A tyrosine on a strand of the target, a large polyvalent protein associated domain-containing protein from Nitrospira, meets both CDR1 and CDR3 of the starting nanobody. Every effect on binding described here, like every structure, is computed rather than measured.

Target sequence: MTEQQVIKKNLAVIRAYLKSKFPGCVITEESHPSLYHTFTVRHEKLHKGYKLRVGWSRLTDRSHTQEETRAELGHVDVASRMMQAGDKWFYW

Starting nanobody: DVQLVESGGGLVQPGGSLRLSCAASGFTGSVEEEGWFRQAPGKEREFIGGIGVSNGATYYAVSVKGRFTISRDNSKNTLYLQMNSLRPEDTAVYYCAAVVVDPETWVYAEDYWGQGTLVTVSS

Backbone model:
Amino acid sequence: MTEQQVIKKNLAVIRAYLKSKFPGCVITEESHPSLYHTFTVRHEKLHKGYKLRVGWSRLTDRSHTQEETRAELGHVDVASRMMQAGDKWFYW
Amino acid sequence: DVQLVESGGGLVQPGGSLRLSCAASGFTGSVEEEGWFRQAPGKEREFIGGIGVSNGATYYAVSVKGRFTISRDNSKNTLYLQMNSLRPEDTAVYYCAAVVVDPETWVYAEDYWGQGTLVTVSS
Repeated sequence: MTEQQVIKKNLAVIRAYLKSKFPGCVITEESHPSLYHTFTVRHEKLHKGYKLRVGWSRLTDRSHTQEETRAELGHVDVASRMMQAGDKWFYW
Repeated sequence: DVQLVESGGGLVQPGGSLRLSCAASGFTGSVEEEGWFRQAPGKEREFIGGIGVSNGATYYAVSVKGRFTISRDNSKNTLYLQMNSLRPEDTAVYYCAAVVVDPETWVYAEDYWGQGTLVTVSS
């Protein structure tokens, strides 16, 4: 599996997690040249936005299944940490 | 001042070994990830491996897995890249990089990059 295929697979798990935790929100994302990825979650009705920056260790992870990654997102409670960070980037 | 300083590059024959060091100093936040990248002339920068502190993972690009080993000496705040079984295609400038976060909130603060150290694998 290519590095790009691994990254896409890991991002899909994170995207699904954010969709499940922020229903009805607009999620936008961007891949960056220095190997990190950003998600912005915007709650249009409340005029609130939350930000996640995903680092290269999560993007390139070949040692965990998608199911294990989903469990870790929940265990860390990434969604709540993003909300606590306000307008700043939570790093995962 | 925050600094990442690579050392240990040089000329080596195919099949040889080198150990690169990346000494870190001056950080006021927490280093959450450290990694090695390389860039061959005329090519884009390539991720080769790193360490993620929060998930406990070490990882390697397929092109170097089994030949390169990343380790860290926390007492010296130094990241190492042990390169074995070197090939001409490993010729590149090698960079270390670090991501700094707030240690309590994990809010992203900044990326830092070293100046690079040249590795040439040639007869």

Residues are numbered sequentially along each chain, not by an antibody scheme, which makes that tyrosine the target's Tyr91. Each variant is made from the baseline, the best design so far, and compared with it.

What does reversing a CDR3 charge with Asp111→Lys do? Computed binding goes down sharply. The aspartate forms a salt bridge with the target's Arg53, so lysine probably turns attraction into repulsion, though the variant cannot be placed reliably on the target.

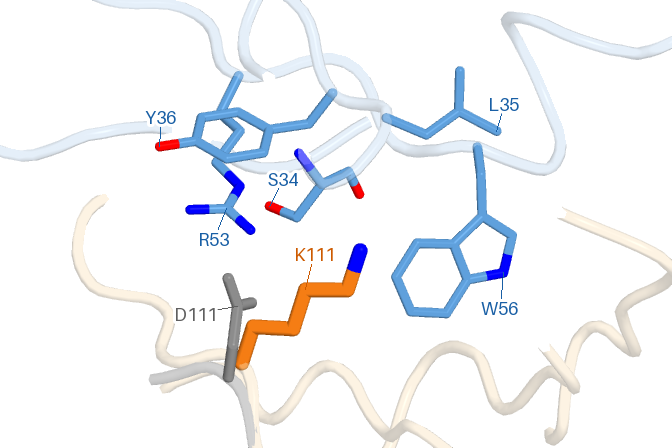
Asp111→Lys laid onto the baseline's pose, with the old side chain gray, the new one orange and target residues, including Tyr36 and Arg53, blue. Only one of the repeated predictions is pictured each time, with dashes for its possible hydrogen bonds; some don't hold up in repeat predictions, and the text doesn't count them.

What happens when Trp106→Gly removes a large CDR3 side chain? The variant comes out ahead in the prediction and becomes the baseline. Contact with the target's Phe90 disappears, but the backbone hydrogen bond to its Tyr91 survives, and the binder's Thr105 gains a backbone hydrogen bond to target Arg81. Glycine may let the loop settle more comfortably against the strand.

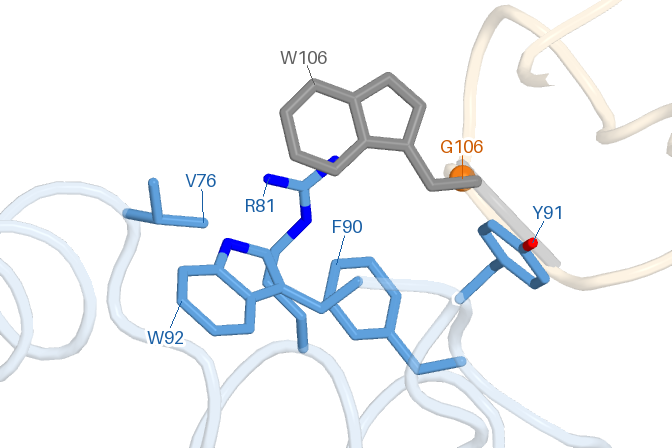
Trp106→Gly beside the target's Arg81, Phe90 and Tyr91.

How does Val101→Leu, also in CDR3, fare? It scores far below the baseline in the prediction. Valine rests against the target's Tyr91, whereas the leucine variant finds no dependable binding position. Both side chains are hydrophobic, so the likely problem is leucine's greater length or different branching.

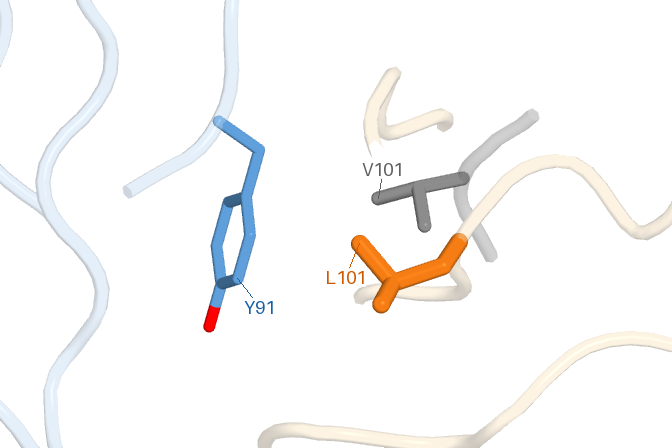
Val101→Leu next to the target's Tyr91.

What follows from Ala57→Arg in CDR2? Computed binding goes up, and the mutation is carried forward. Alanine only grazes the target's Trp56. Arginine lies along the target's Ser57, Thr60 and Asp61, hydrogen bonding to the serine's backbone and forming a salt bridge with the aspartate, which plausibly explains the gain.

The nanobody also shifts. Its Asn55 now bonds to target Ser57 and its Lys65 pairs with target Glu3, while its Glu33 and Phe47 stop packing against target Trp56.

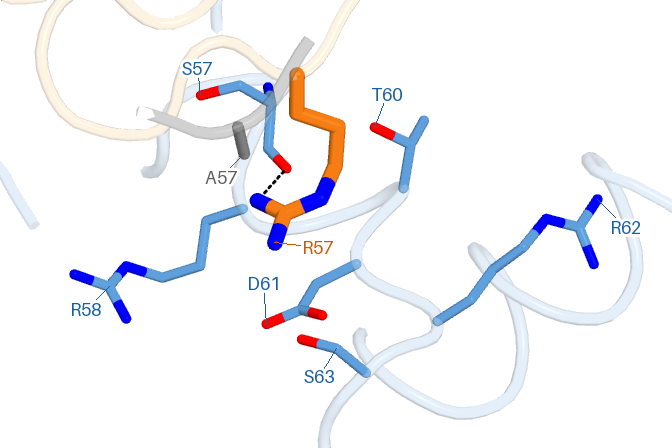
Ala57→Arg with the target's Ser57, Thr60 and Asp61.

Where does Tyr108→Asp in CDR3 leave the design? It comes out far behind in the prediction. The tyrosine lies against the target's Tyr36, Arg53 and Trp89. Aspartate keeps the backbone hydrogen bond to Trp89 but packs only against target Lys88. The binder's Asp111 regains a salt bridge with target Arg53, apparently too little to make up for the missing ring.

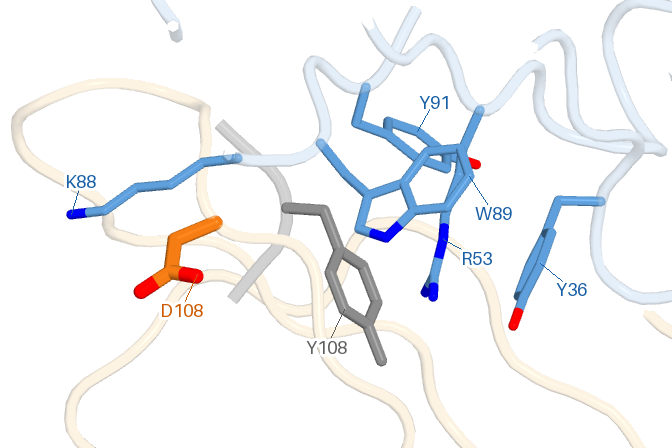
Tyr108→Asp among the target's Tyr36, Arg53, Lys88 and Trp89.

What is the effect of Asn55→His in CDR2? Computed binding stays about level, and the baseline keeps asparagine. Either side chain hydrogen bonds to the target's Ser57, which suggests that the two polar groups do the same job.

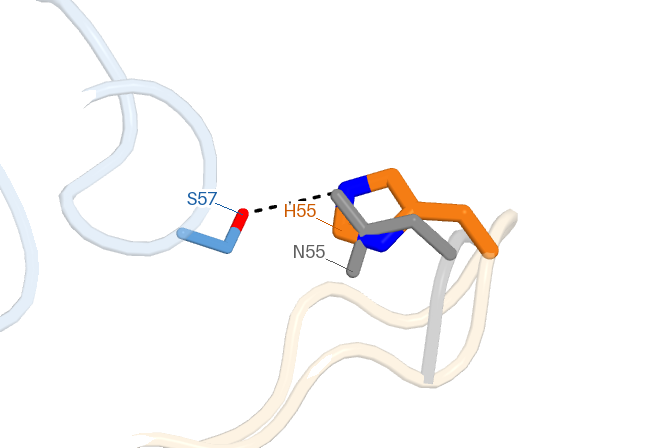
Asn55→His beside the target's Ser57.

How does a hydrophobic replacement in CDR3, Asp111→Val, compare? Computed binding drops steeply. In this baseline the aspartate touches the target's Tyr36 and hydrogen bonds to it. Valine's side chain cannot make that bond, and the variant's placement is uncertain. Together with the lysine result, this points to a need for a hydrogen bond acceptor, perhaps a negatively charged one.

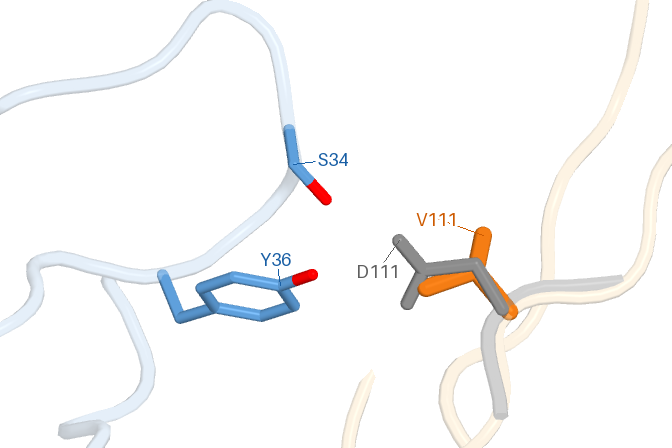
Asp111→Val laid onto the baseline's pose, near the target's Ser34 and Tyr36.

What if Glu33→Gln removes a CDR1 charge while preserving size? The variant comes out behind in the prediction. Glutamate contacts the target's Leu35 and Gly55 and bonds to both the backbone and side chain of its Ser57. Glutamine bonds to target Ser57 and Tyr91 but loses the backbone bond. The nanobody moves, gaining framework contacts with target Trp56 while its Lys65 parts from target Glu3. A carboxylate, with both oxygens accepting hydrogen bonds, seems the better fit.

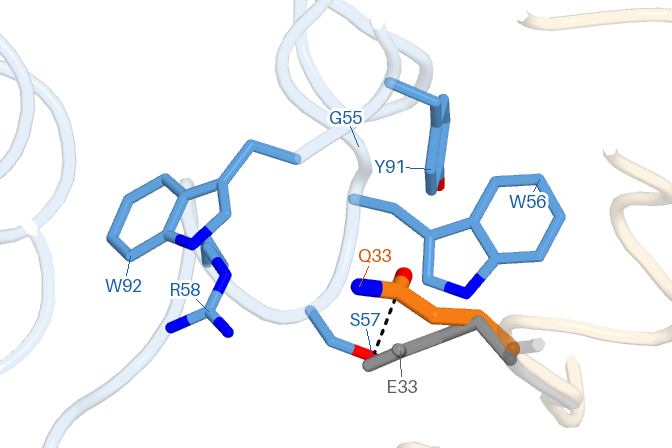
Glu33→Gln near the target's Gly55, Trp56, Ser57 and Tyr91, with the old binder laid onto the new pose.

What comes of Val31→Ile in CDR1? It scores above the baseline in the prediction and takes its place. Neither side chain makes lasting contact with the target, so the contacts do not explain the gain.

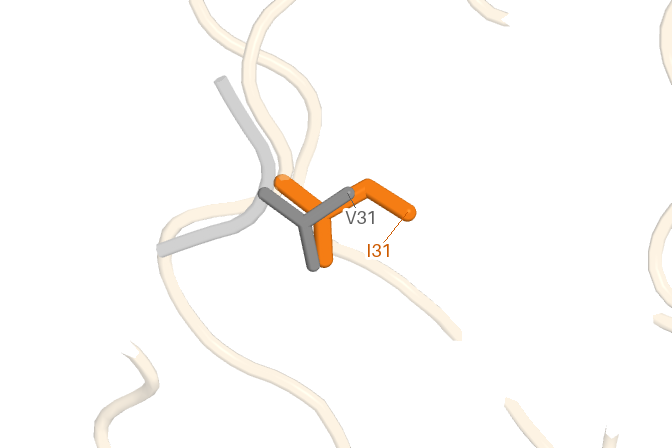
Val31→Ile, with no target residue close enough to draw.

What happens when Tyr108→Phe takes a hydroxyl from CDR3? Computed binding goes down. Phenylalanine keeps the ring contacts with the target's Tyr36, Arg53 and Trp89, along with the backbone bond, but the hydrogen bond to Arg53 is gone. The loss is smaller than with aspartate, suggesting that ring and hydroxyl each contribute.

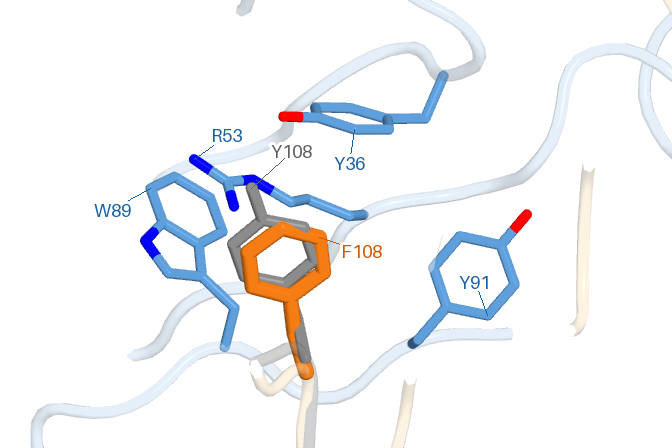
Tyr108→Phe against the target's Tyr36, Arg53 and Trp89.

How does the design respond to Glu32→Tyr in CDR1? The variant falls behind in the prediction. Both side chains touch the target's Tyr91, but the nanobody shifts, and its Glu33 and Phe37 trade contact with target Leu35 for Trp56. The bulkier ring may force a less favorable seating, though the lost charge could also matter.

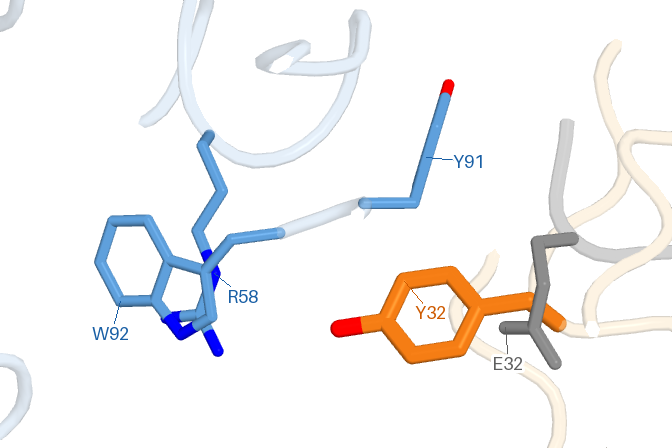
Glu32→Tyr near the target's Arg58, Tyr91 and Trp92.

What does Thr105→Phe do in CDR3? Computed binding goes down by a wide margin. Threonine merely brushes the target's Arg81 and Phe90, and the variant yields no trustworthy arrangement of the complex. Such light contacts do not account for the loss, which might instead reflect a disturbed loop shape.

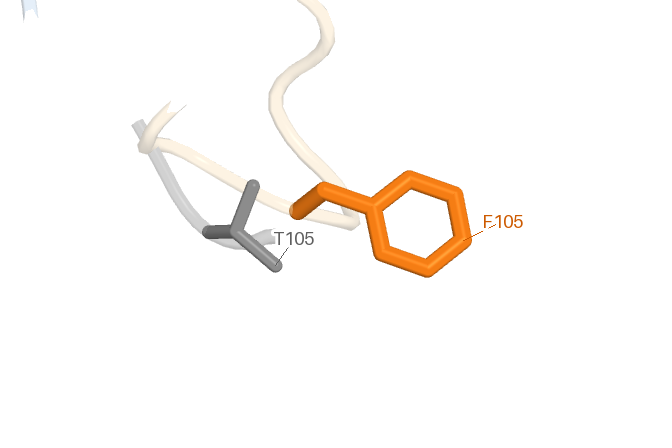
Thr105→Phe, with no target residue within drawing range.

How does Tyr108→Asp fare now that the baseline carries Ile31? It again comes out far behind in the prediction. Packing against the target's Tyr36, Arg53 and Trp89 is lost, while the backbone bond persists. This time aspartate also forms a salt bridge with target Lys88, yet that charge pair appears a poor substitute for a well-seated ring.

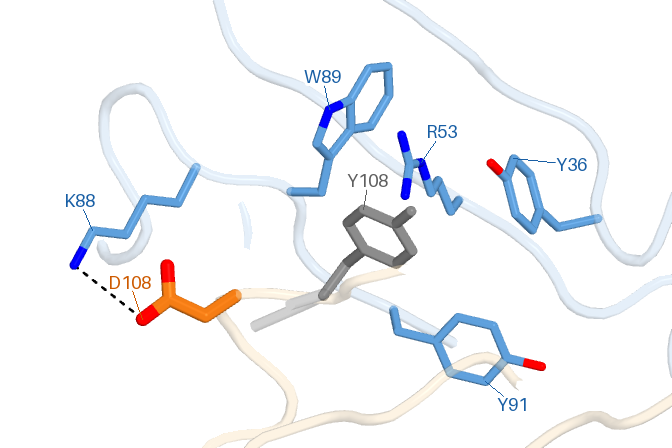
Tyr108→Asp with the target's Tyr36, Arg53, Lys88 and Trp89.

What results from shortening a CDR1 side chain with Glu33→Ser? The variant scores far below the baseline in the prediction. Here glutamate bonds to the backbone of the target's Trp56 and Ser57 and to the side chains of its Ser57 and Tyr91. With serine, the nanobody has no well-defined position. Serine probably cannot reach across this network, whereas the longer glutamine keeps part of it.

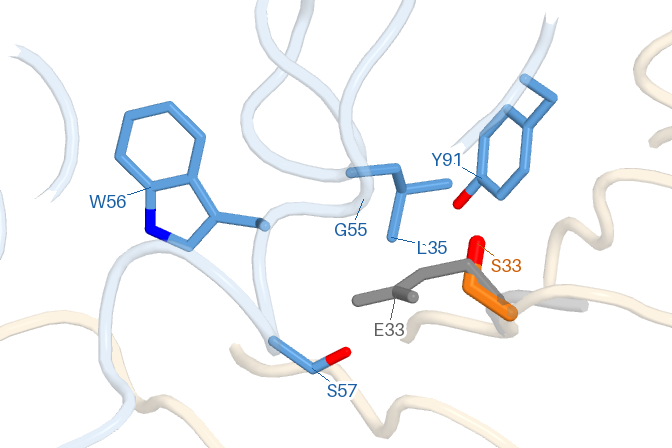
Glu33→Ser laid onto the baseline's pose, by the target's Trp56, Ser57 and Tyr91.

What about a long, positive side chain in CDR3, through Tyr108→Arg? Computed binding falls heavily. Arginine only skims the target's Lys88 and Trp89, losing tyrosine's packing and even its backbone bond. Repulsion from target Arg53 may add to the cost, but since aspartate also fares badly, the missing ring is the likelier common cause.

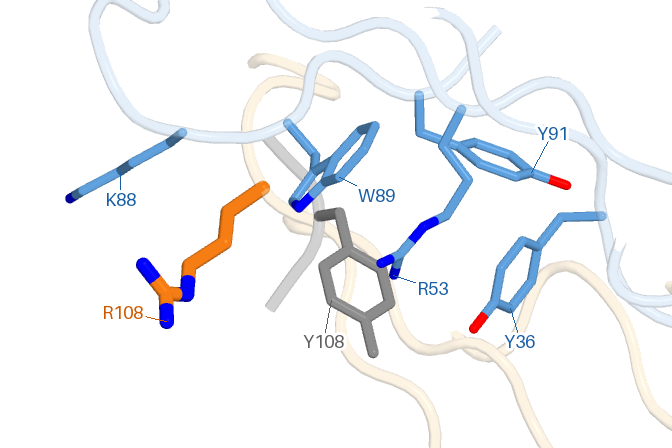
Tyr108→Arg near the target's Arg53, Lys88 and Trp89.

Where does Tyr59→Thr in CDR2 rank? It comes out roughly even in the prediction, and tyrosine stays. The ring lies against the target's Trp56, Ser57 and Thr60, while threonine contacts its Ser57, Thr60 and Asp61 and hydrogen bonds to Thr60. As the nanobody shifts, its Glu33 gains a bond to target Trp56 and its Asn55 loses one to target Ser57. Gains and losses seem to cancel.

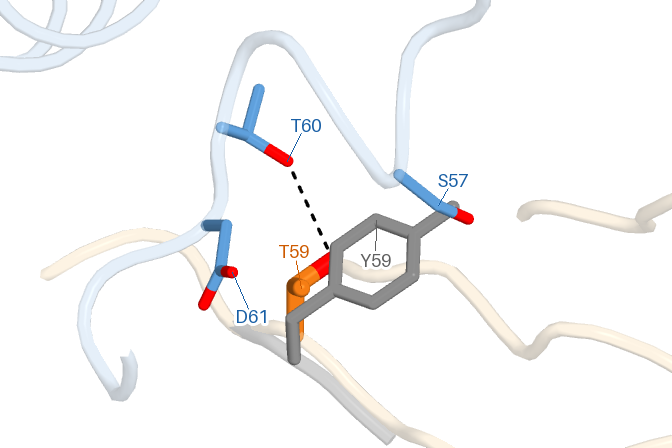
Tyr59→Thr beside the target's Ser57, Thr60 and Asp61, with the old binder laid onto the new pose.

The best design overall carries Val31→Ile, Ala57→Arg and Trp106→Gly. Its computed binding is far above that of the start, and its interface is predicted with confidence.

Final sequence: DVQLVESGGGLVQPGGSLRLSCAASGFTGSIEEEGWFRQAPGKEREFIGGIGVSNGRTYYAVSVKGRFTISRDNSKNTLYLQMNSLRPEDTAVYYCAAVVVDPETGVYAEDYWGQGTLVTVSS

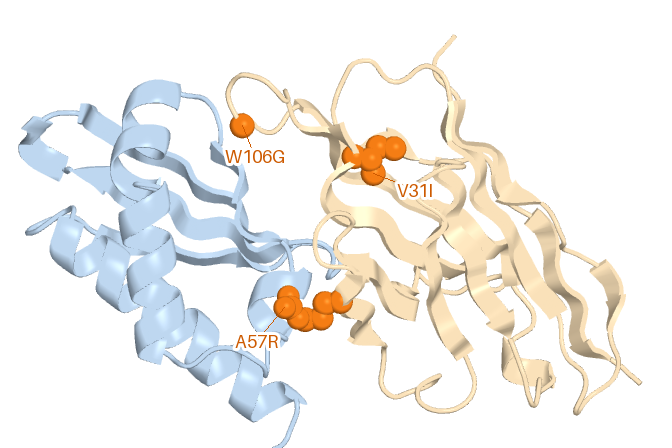
The whole final complex, with the target pale blue, the binder pale orange and the side chains that differ from the start as orange spheres.

Against this target, the predictions favor a CDR3 whose backbone pairs with the target's Trp89 and Tyr91 through binder positions 108 and 106. Glycine is preferred to tryptophan at 106. Tyrosine does best at 108, where it offers a ring to the target's Tyr36, Arg53 and Trp89 and a hydroxyl to Arg53. The binder's compact Val101 suits target Tyr91, and its Asp111 suits target Tyr36 or Arg53.

In the other loops, the predictions favor glutamate at binder position 33, bonding to the backbone of target Trp56 and Ser57, and arginine at binder position 57, facing target Asp61. Isoleucine at the binder's position 31 helps for reasons the contacts leave open, while histidine at 55 and threonine at 59 are tolerated. The binder changes they disfavor are removing the acid at 33 or 111, replacing the tyrosine at 108, and introducing the bulkier side chains tried at 32, 101 and 105.